The target is the bacterial toxin RelE2: MPIVWLPAAVQDIIHIRTYISDNDPVSARNVAQRIDQSVSNLAKMPNMGRPGRLLGTRELVVSGTPYLAVYRVQNSRVEILRVLHGRQPFPDNDTI

The starting antibody Fv, numbered sequentially along each chain: VH: EVQLVESGGDLVKPGGSLKLSCAASRFTFSDSWMSWVRQTPDKRLEWVATINQDGDDAYYPDSVKGRFTISRDNAKNTLYLQMSSLRSEDTAMYYCARFTNFYFDYWGQGTSVTVSS VL: DVVMTQTPLSLPVSLGDQASISCRSSQSLLYGEDYTLLHWYLQKPGQSPKVLMYKASNRFSGVSDRFSGSGSGTDFTLKISRVEAEDLGVYFCSQSLFQTLTFGAGTKLELK

The two are predicted to dock like this:
Amino acid sequence: MPIVWLPAAVQDIIHIRTYISDNDPVSARNVAQRIDQSVSNLAKMPNMGRPGRLLGTRELVVSGTPYLAVYRVQNSRVEILRVLHGRQPFPDNDTI
Amino acid sequence: EVQLVESGGDLVKPGGSLKLSCAASRFTFSDSWMSWVRQTPDKRLEWVATINQDGDDAYYPDSVKGRFTISRDNAKNTLYLQMSSLRSEDTAMYYCARFTNFYFDYWGQGTSVTVSS
Amino acid sequence: DVVMTQTPLSLPVSLGDQASISCRSSQSLLYGEDYTLLHWYLQKPGQSPKVLMYKASNRFSGVSDRFSGSGSGTDFTLKISRVEAEDLGVYFCSQSLFQTLTFGAGTKLELK
């Protein structure tokens, strides 16, 4: 299943890399690689993310980073909408 | 600019059925998520349904789930709302709206539905 | 469901006044560090709603810079720096962060 990065998600990655690189360029490369690797797994396992807060979305927590990828699956594609810094992407009251 | 025109609103009895239509123009309908939002007589707004661009995923609040079906015909640039098991609480002005970046950026003029015995 | 509470429900003004409308959500609308899914709509008399502001502080295309939005988390404010006759109507806040989209009850901006 192809993965498509929407413009806002591309901008998110650019901002993340720039923000970290100002203080630790090695960590910036490592975080970017972890995000890319985790997102690439969605091509084979598009449902591995949890149900997202946003209508019709799923969220993939990027292990070893404080980031998550917000995505949806439609038209036989995985569309990456945003990459957000988040500690708790679901509220305590997420439903059954 | 985006144009949305609803039709099919009517007076119906409780338990009845009604199908609303929304004719879309001046944008690429098949690229857009679409929604229905209603305004009750007390002027409150209530989200009713949302459908993705291909029509293969649809979303509803619990108040209408199982009674209402949103659908679309991309060849005719038309959005639909099939309503069944209608209740007096479903009395409202029904707006067709485009759902863009998680907000409703354009709305139609509405079509009036009255459920009354 | 996330409850959106608007105050006041009615706001009588004179033309040229500054106006301020409050919206409070029952849960935080902040998603990540910088993504807030709180929106404002204006319904002028006899018209359908139209989007005014999105993501708390962003004016939709063609909206006067007399409008400004602020807030984060649960507390949001819409301000009009100088009320004009075309601003009269009902202002609704809404949230789209949760799977059930919800609206406030509206604030009617009207001449006193």
């Amino acid at each position: 299943m192809p993965i498509v990065w929407l413009p806002a998600a591309v901008q998110d990655i650019i901002h993340i890399r720039t923000y970290i690189s100002d203080n630790d360029p090695v960590s910036a490369r490592n975080v970017a690689q972890r995000i890319d690797q985790s997102v690439s797994n969605l091509a084979k396992m598009p449902n591995m993310g949890r149900p997202g807060r946003l209508l019709g979305t799923r969220e993939l927590v990027v292990s070893g980073t404080p980031y998550l990828a917000v995505y949806r699956v439609q038209n036989s594609r995985v569309e990456i909408l945003r990459v957000l810094h988040g500690r708790q992407p679901f509220p305590d009251n997420d439903t059954i | 600019e985006v144009q949305l025109v609803e039709s099919g609103g009517d007076l119906v009895k409780p338990g009845g059925s009604l199908k609303l239509s929304c004719a879309a123009s001046r944008f690429t309908f098949s690229d857009s998520w679409m929604s229905w939002v209603r305004q009750t007589p007390d002027k409150r707004l209530e989200w009713v349904a949302t459908i993705n661009q291909d029509g293969d995923d649809a979303y509803y609040p619990d108040s209408v789930k199982g009674r209402f079906t949103i659908s679309r015909d991309n060849a005719k640039n038309t959005l639909y709302l099939q309503m069944s098991s209608l209740r007096s609480e479903d009395t409202a002005m029904y707006y067709c709206a485009r759902f863009t970046n998680f907000y409703f950026d354009y709305w139609g003029q509405g079509t009036s539905v009255t459920v009354s015995s | 469901d996330v409850v959106m509470t608007q105050t006041p429900l009615s706001l009588p003004v004179s033309l040229g006044d500054q106006a301020s409308i409050s919206c409070r959500s029952s849960q935080s609308l902040l998603y990540g560090e910088d993504y807030t899914l709180l929106h404002w709509y204006l319904q002028k008399p006899g018209q359908s709603p139209k989007v005014l502001m999105y993501k708390a502080s962003n004016r939709f295309s063609g909206v006067s810079d007399r409008f400004s939005g602020s807030g984060s988390g649960t507390d949001f404010t819409l301000k009009i720096s100088r009320v004009e006759a075309e601003d009269l109507g009902v202002y609704f806040c809404s949230q789209s962060l949760f799977q059930t989209l919800t609206f406030g009850a509206g604030t009617k901006l009207e001449l006193k």

All structures and binding outcomes here are computed predictions, and none has been checked by experiment.

The first variant is L:Q27R+L:Y35S (H: and L: mark the antibody's heavy and light chains, and target residues have no prefix). L:Q27 has no steady contact with the target, while L:Y35 rests against R82. In the presence of these mutations, predicted binding appears essentially unaffected, so the starting design remains the current lead. L:R27 only grazes D94, L:S35 hydrogen bonds to R82, and new hydrogen bonds form elsewhere with the backbone of R53 and N75. These polar contacts may roughly make up for the lost ring.

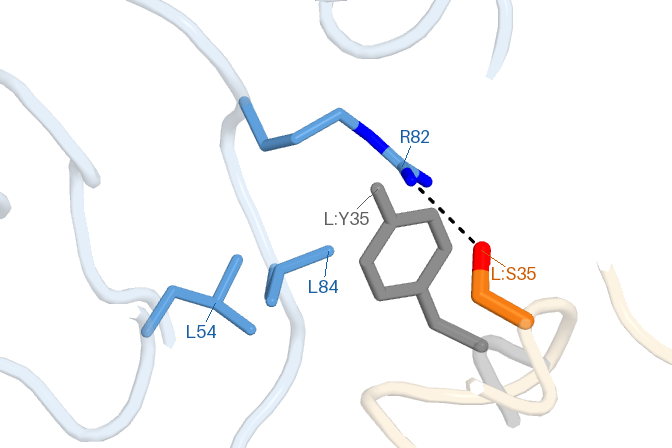
L:Y35S beside L54, R82 and L84, with the old side chain in gray, the new one in orange and target residues in blue. The close-ups each come from a single predicted structure, whose polar contacts are dashed; the text counts only contacts that most of the models share.

Next comes H:Y59L+L:Y31W. H:Y59 lies against L55 and G56, and L:Y31 touches R53, L54, V70 and L84 while hydrogen bonding to E59. In terms of predicted binding, this is a large step backward. The antibody can no longer be placed with confidence, so there are no new contacts to interpret. Tryptophan may be too bulky, or leucine a poor substitute for a flat ring.

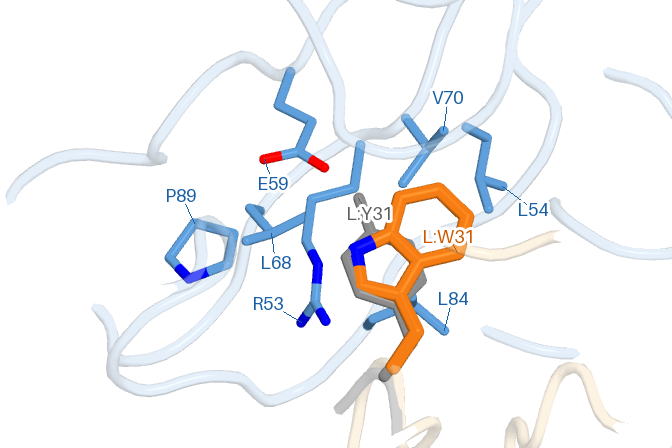
L:Y31W laid onto the earlier design's pose, near R53, L54, E59, V70 and L84.

L:F98Q replaces a CDR-L3 phenylalanine that only brushes R53. Here predicted binding gets better, and the variant becomes the current lead. The glutamine makes no steady contact itself, but the antibody shifts. H:D31 now packs against N75, pairs with its backbone and hydrogen bonds to S76, while H:Q53 loses its contact with Q74, H:Y59 with G56 and L:Y31 with R53. The benefit looks indirect: removing a large, underused ring may let the heavy chain settle against the N75 loop.

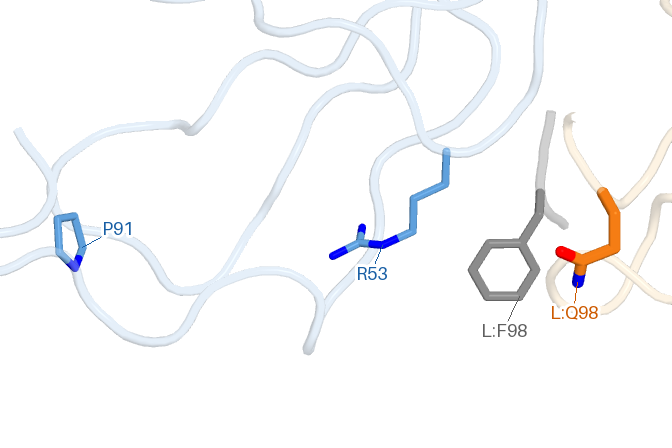
L:F98Q with R53 and P91.

In H:F99L+L:E33D, the CDR-H3 phenylalanine being replaced presses on L55, and the CDR-L1 glutamate just reaches R82. The variant shows far poorer predicted binding, with no reliable bound arrangement. A smaller side chain against L55 is a plausible cause, though this pair cannot separate the two mutations.

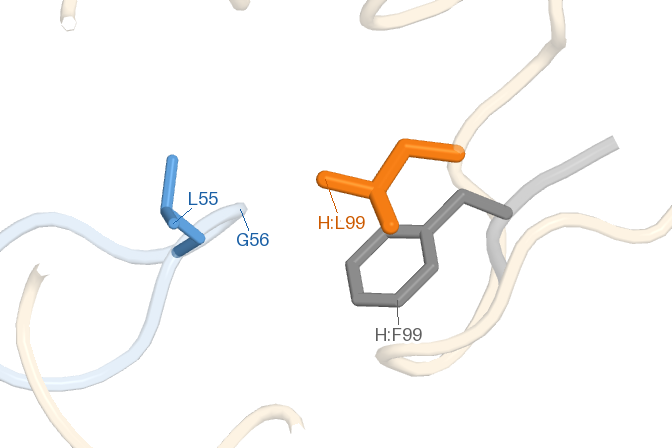
H:F99L beside L55 and G56.

H:Q53Y+L:Q99R changes two glutamines, the first packed against V73 and the second lightly touching L55. Against the current lead, the computed outcome is positive for binding, and both mutations are kept. H:Y53 stays on V73, while L:R99 lies along L55 and hydrogen bonds to the backbone of G52. Elsewhere, H:D54 gains a hydrogen bond to N47, H:F102 meets R72, and L:Y31 takes over from L:Y35 against R82. Arginine plausibly suits this loop because it combines a long nonpolar stem with a hydrogen-donating tip, but the tyrosine may contribute too.

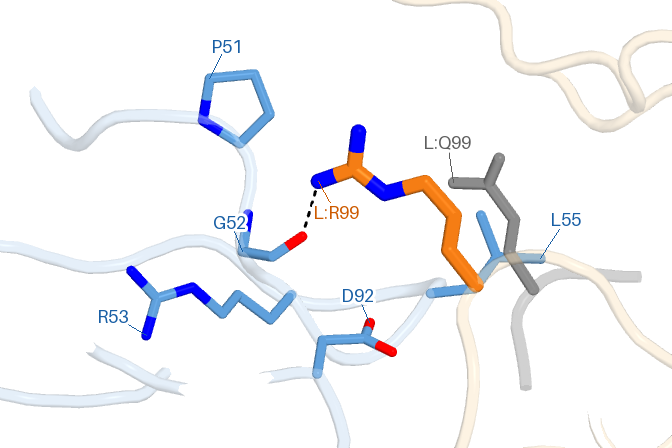
L:Q99R near G52, R53 and L55.

H:S32Y+H:T100L enlarges two small residues. H:S32 has no lasting target contact, and H:T100 skims Q74. In the presence of this pair, modelled binding appears enhanced, making it the current lead. H:Y32 both packs against N75 and hydrogen bonds to it, H:L100 rests on Q74, and H:D31 adds packing against S76. Together the larger side chains seem to fill unused space around Q74 and N75, a reminder that polar residues also offer surface to pack against.

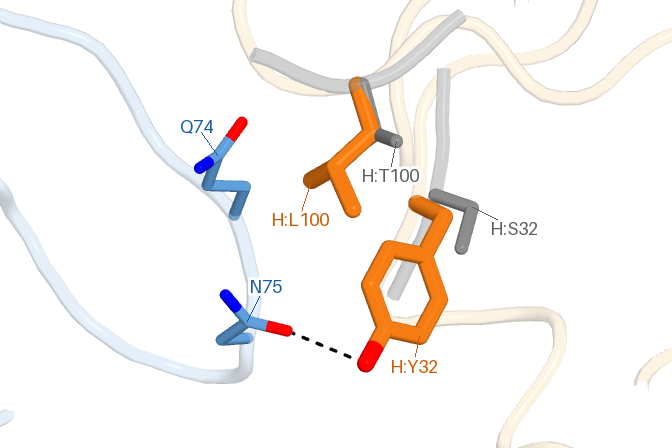
H:T100L and H:S32Y with Q74 and N75.

H:A58K+H:N101D alters an alanine with no steady contact and a CDR-H3 asparagine that hydrogen bonds to R72 and Q74. In terms of predicted binding, it is a step backward. H:K58 finds no partner, and H:D101 forms a salt bridge with R72 but loses the bond to Q74. Asparagine's side chain can both donate and accept hydrogen bonds, whereas aspartate's only accepts, which may matter here.

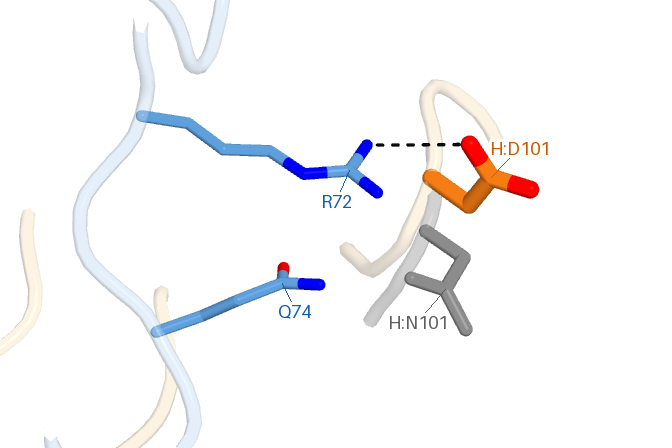
H:N101D beside R72 and Q74.

L:L97N puts a polar side chain where leucine now only grazes R53 and L54. Predicted binding stays about where it was, and the current lead stands. L:N97 hydrogen bonds to R53, and further backbone hydrogen bonds link L:R99 to R53 and H:N101 to Q74. They bring no clear benefit, perhaps because they merely replace bonds to water.

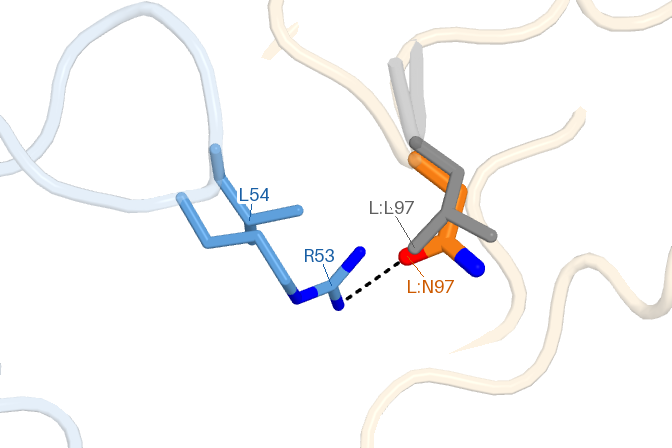
L:L97N next to R53 and L54.

H:N101D is then tried alone, again replacing the amide that links R72 and Q74. The variant shows poorer predicted binding. The salt bridge to R72 forms as before, and the Q74 bond disappears. This isolates the aspartate as harmful in the model, and suggests that the charge pair does not repay the lost bond and the cost of stripping water from a carboxylate.

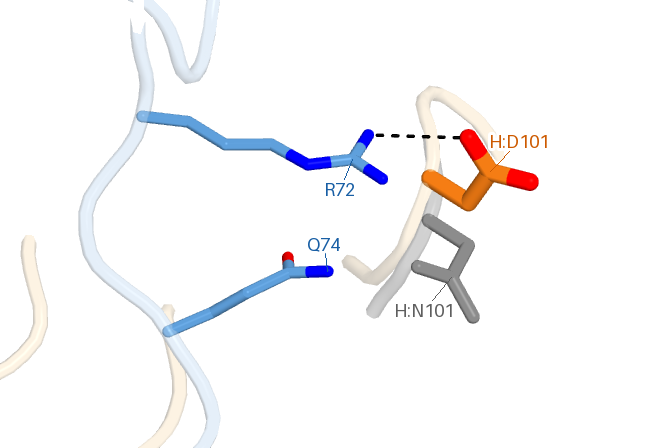
H:N101D with R72 and Q74.

H:N101D+L:E33D combines that mutation at R72 and Q74 with a shortening of the glutamate that brushes R82. The computed outcome is negative for binding. H:D101 again pairs with R72, and L:D33 remains at the fringe of R82. The result resembles H:N101D alone, so L:E33D seems to matter little, which points to H:F99L as the likelier source of the earlier large loss.

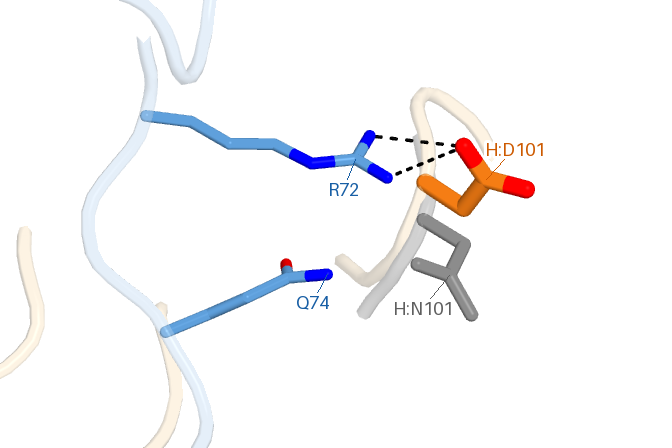
The H:N101D site, showing R72 and Q74.

H:N101D+L:L101I changes the same asparagine along with a CDR-L3 leucine that sits against L55. In the presence of both, predicted binding appears greatly diminished. H:D101 makes its usual salt bridge and L:I101 still touches L55, so the contacts do not explain why the loss exceeds that of H:N101D alone. Isoleucine branches closer to the backbone and may fit less comfortably around L55.

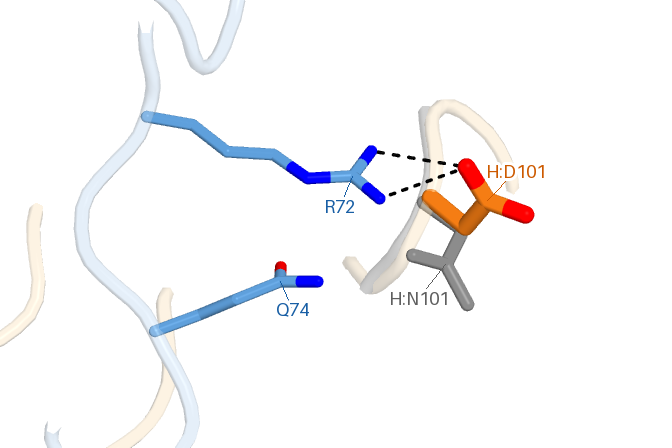
R72 and Q74 alongside H:N101D.

H:Y53E+L:Y31T removes two tyrosines, which rest on V73 and L54 respectively. In terms of predicted binding, this is a major step backward, and no trustworthy pose emerges. Both rings cover hydrophobic side chains, a job for which a charged glutamate and a short threonine are probably ill suited. Either could be responsible.

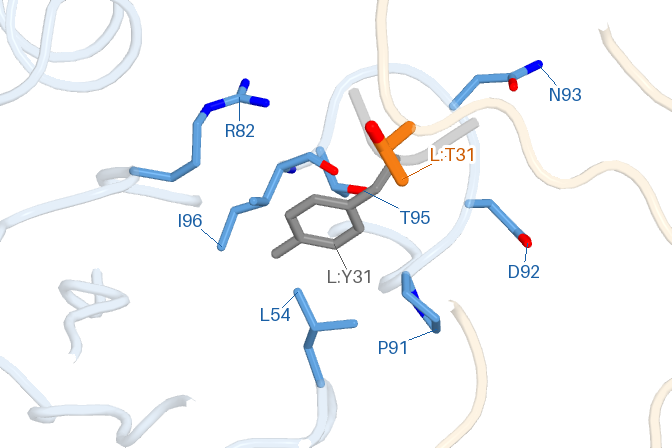
L:Y31T with L54, R82, P91 and D92.

H:T50S+L:Y31S trims a threonine that touches L55 and the tyrosine lying on L54. With this pair, predicted binding gets worse. H:S50 keeps its contact, but L:S31 hardly reaches L54. H:W33 also gains contact with L55 and loses its hydrogen bond to the backbone of V73. Thinner cover on L54 and that missing bond could both contribute.

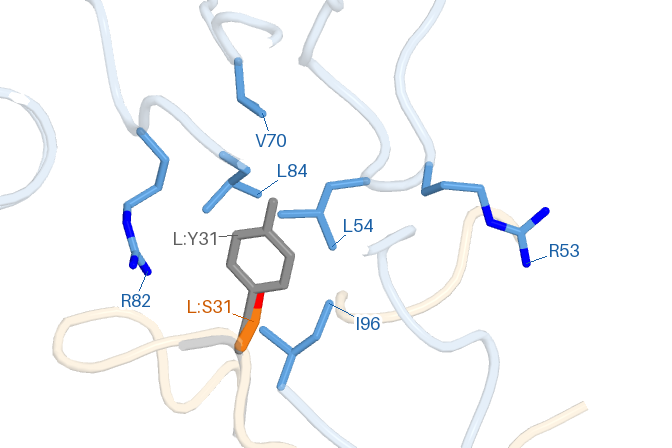
L:Y31S near R53, L54, V70 and L84.

In H:W33Y+H:T50V, the outgoing tryptophan lies on G56 and hydrogen bonds to the V73 backbone, while the threonine contacts L55. The variant shows poorer modelled binding. H:Y33 and H:V50 preserve the packing, but the V73 bond is gone, as is the backbone pairing of H:D31 with N75. Tyrosine probably cannot put a donor where the indole NH sits, although the valine's share is unknown.

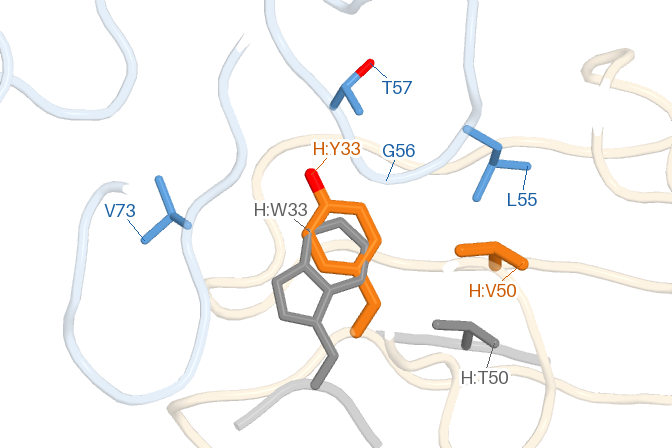
H:W33Y and H:T50V with L55, G56, T57 and V73.

H:F99W enlarges the ring that presses on L55. Compared with the current lead, the computed outcome is negative for binding. The tryptophan still packs there and even adds a hydrogen bond to the L55 backbone, so the contacts alone do not account for it. Since the variant with leucine here also fared badly, the site may be sized for phenylalanine.

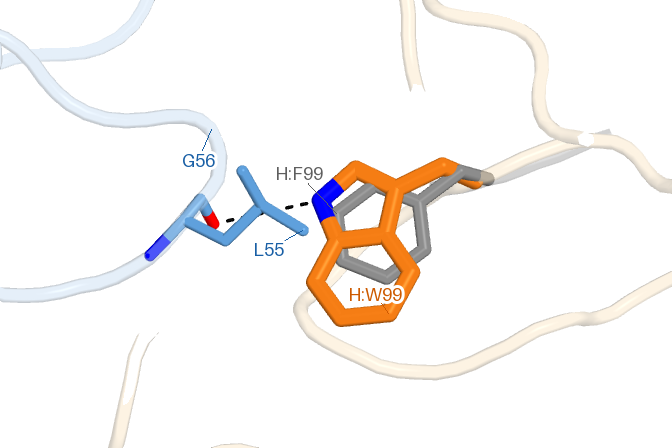
H:F99W next to L55 and G56.

L:L97V shortens the leucine at the edge of R53 and L54. In its presence, predicted binding appears largely unaffected, and it is not carried forward. Valine makes the same glancing contacts. With asparagine also tolerated, this position seems to bear little of the load.

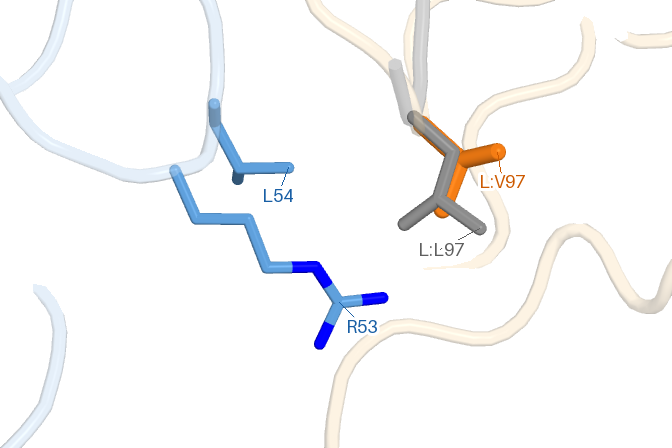
L:L97V beside R53 and L54.

L:Y31G+L:L97F removes the side chain that covers L54 and puts a ring in place of the leucine skimming R53 and L54. In terms of predicted binding, it is a step backward. L:G31 has only faint contact with P91 and D92, and L:F97 packs against P91. That new contact apparently does not replace a tyrosine on L54.

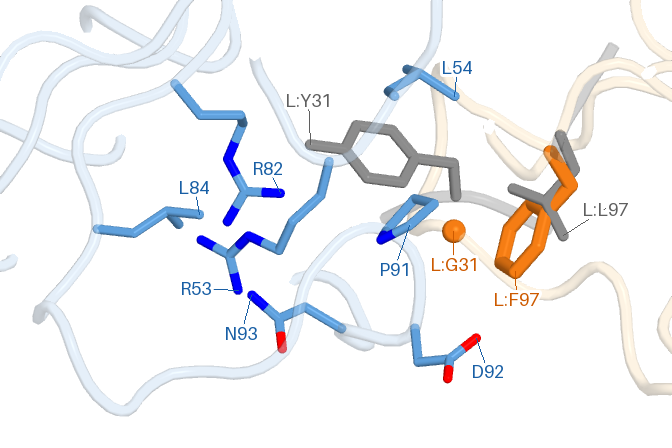
L:Y31G and L:L97F with R53, L54, P91 and D92.

The best design overall therefore carries H:S32Y+H:Q53Y+H:T100L+L:F98Q+L:Q99R. It is predicted to bind far better than the start, with moderate confidence in the modelled interface.

Its sequence is: VH: EVQLVESGGDLVKPGGSLKLSCAASRFTFSDYWMSWVRQTPDKRLEWVATINYDGDDAYYPDSVKGRFTISRDNAKNTLYLQMSSLRSEDTAMYYCARFLNFYFDYWGQGTSVTVSS VL: DVVMTQTPLSLPVSLGDQASISCRSSQSLLYGEDYTLLHWYLQKPGQSPKVLMYKASNRFSGVSDRFSGSGSGTDFTLKISRVEAEDLGVYFCSQSLQRTLTFGAGTKLELK

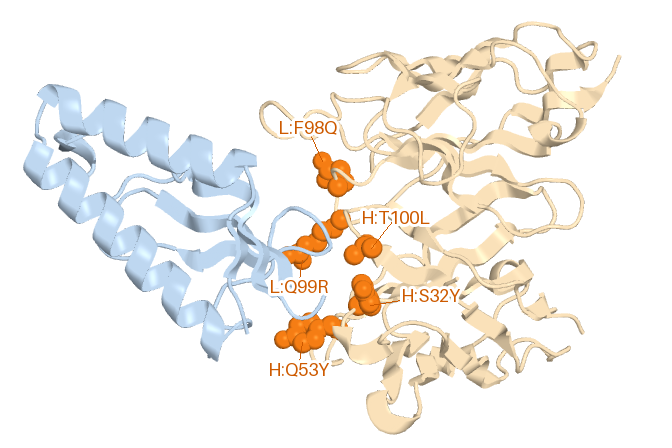
The whole final complex, with the target in pale blue, the antibody in pale orange and side chains that differ from the start as orange spheres.

Against RelE2, the predictions favor a close-fitting, mostly hydrophobic cradle for the loop from L54 to T57. L:Y31, L:L37 and H:F102 cover L54, while H:W47, H:T50, H:Y59, H:F99 and L:L101 surround L55. Shape appears to matter, with phenylalanine preferred at H:99 and probably leucine at L:101. Every variant replacing L:Y31 loses ground, although each also carries another mutation.

Along the stretch from R72 to S76, they favor packing combined with well-placed hydrogen bonds. That means tryptophan at H:33 for the V73 backbone, a neutral amide at H:101 for R72 and Q74, and H:D31 against N75 and S76. The larger H:Y32, H:Y53 and H:L100 also fit here, and L:R99 reaches the G52 backbone, though these four were only tested in pairs. Glutamine is preferred to phenylalanine at L:98, and L:97 tolerates some variety.

The predictions argue against stripping the rings from L54 and L55, placing aspartate at H:101 just because R72 is nearby, and trading a good fit for an extra hydrogen bond.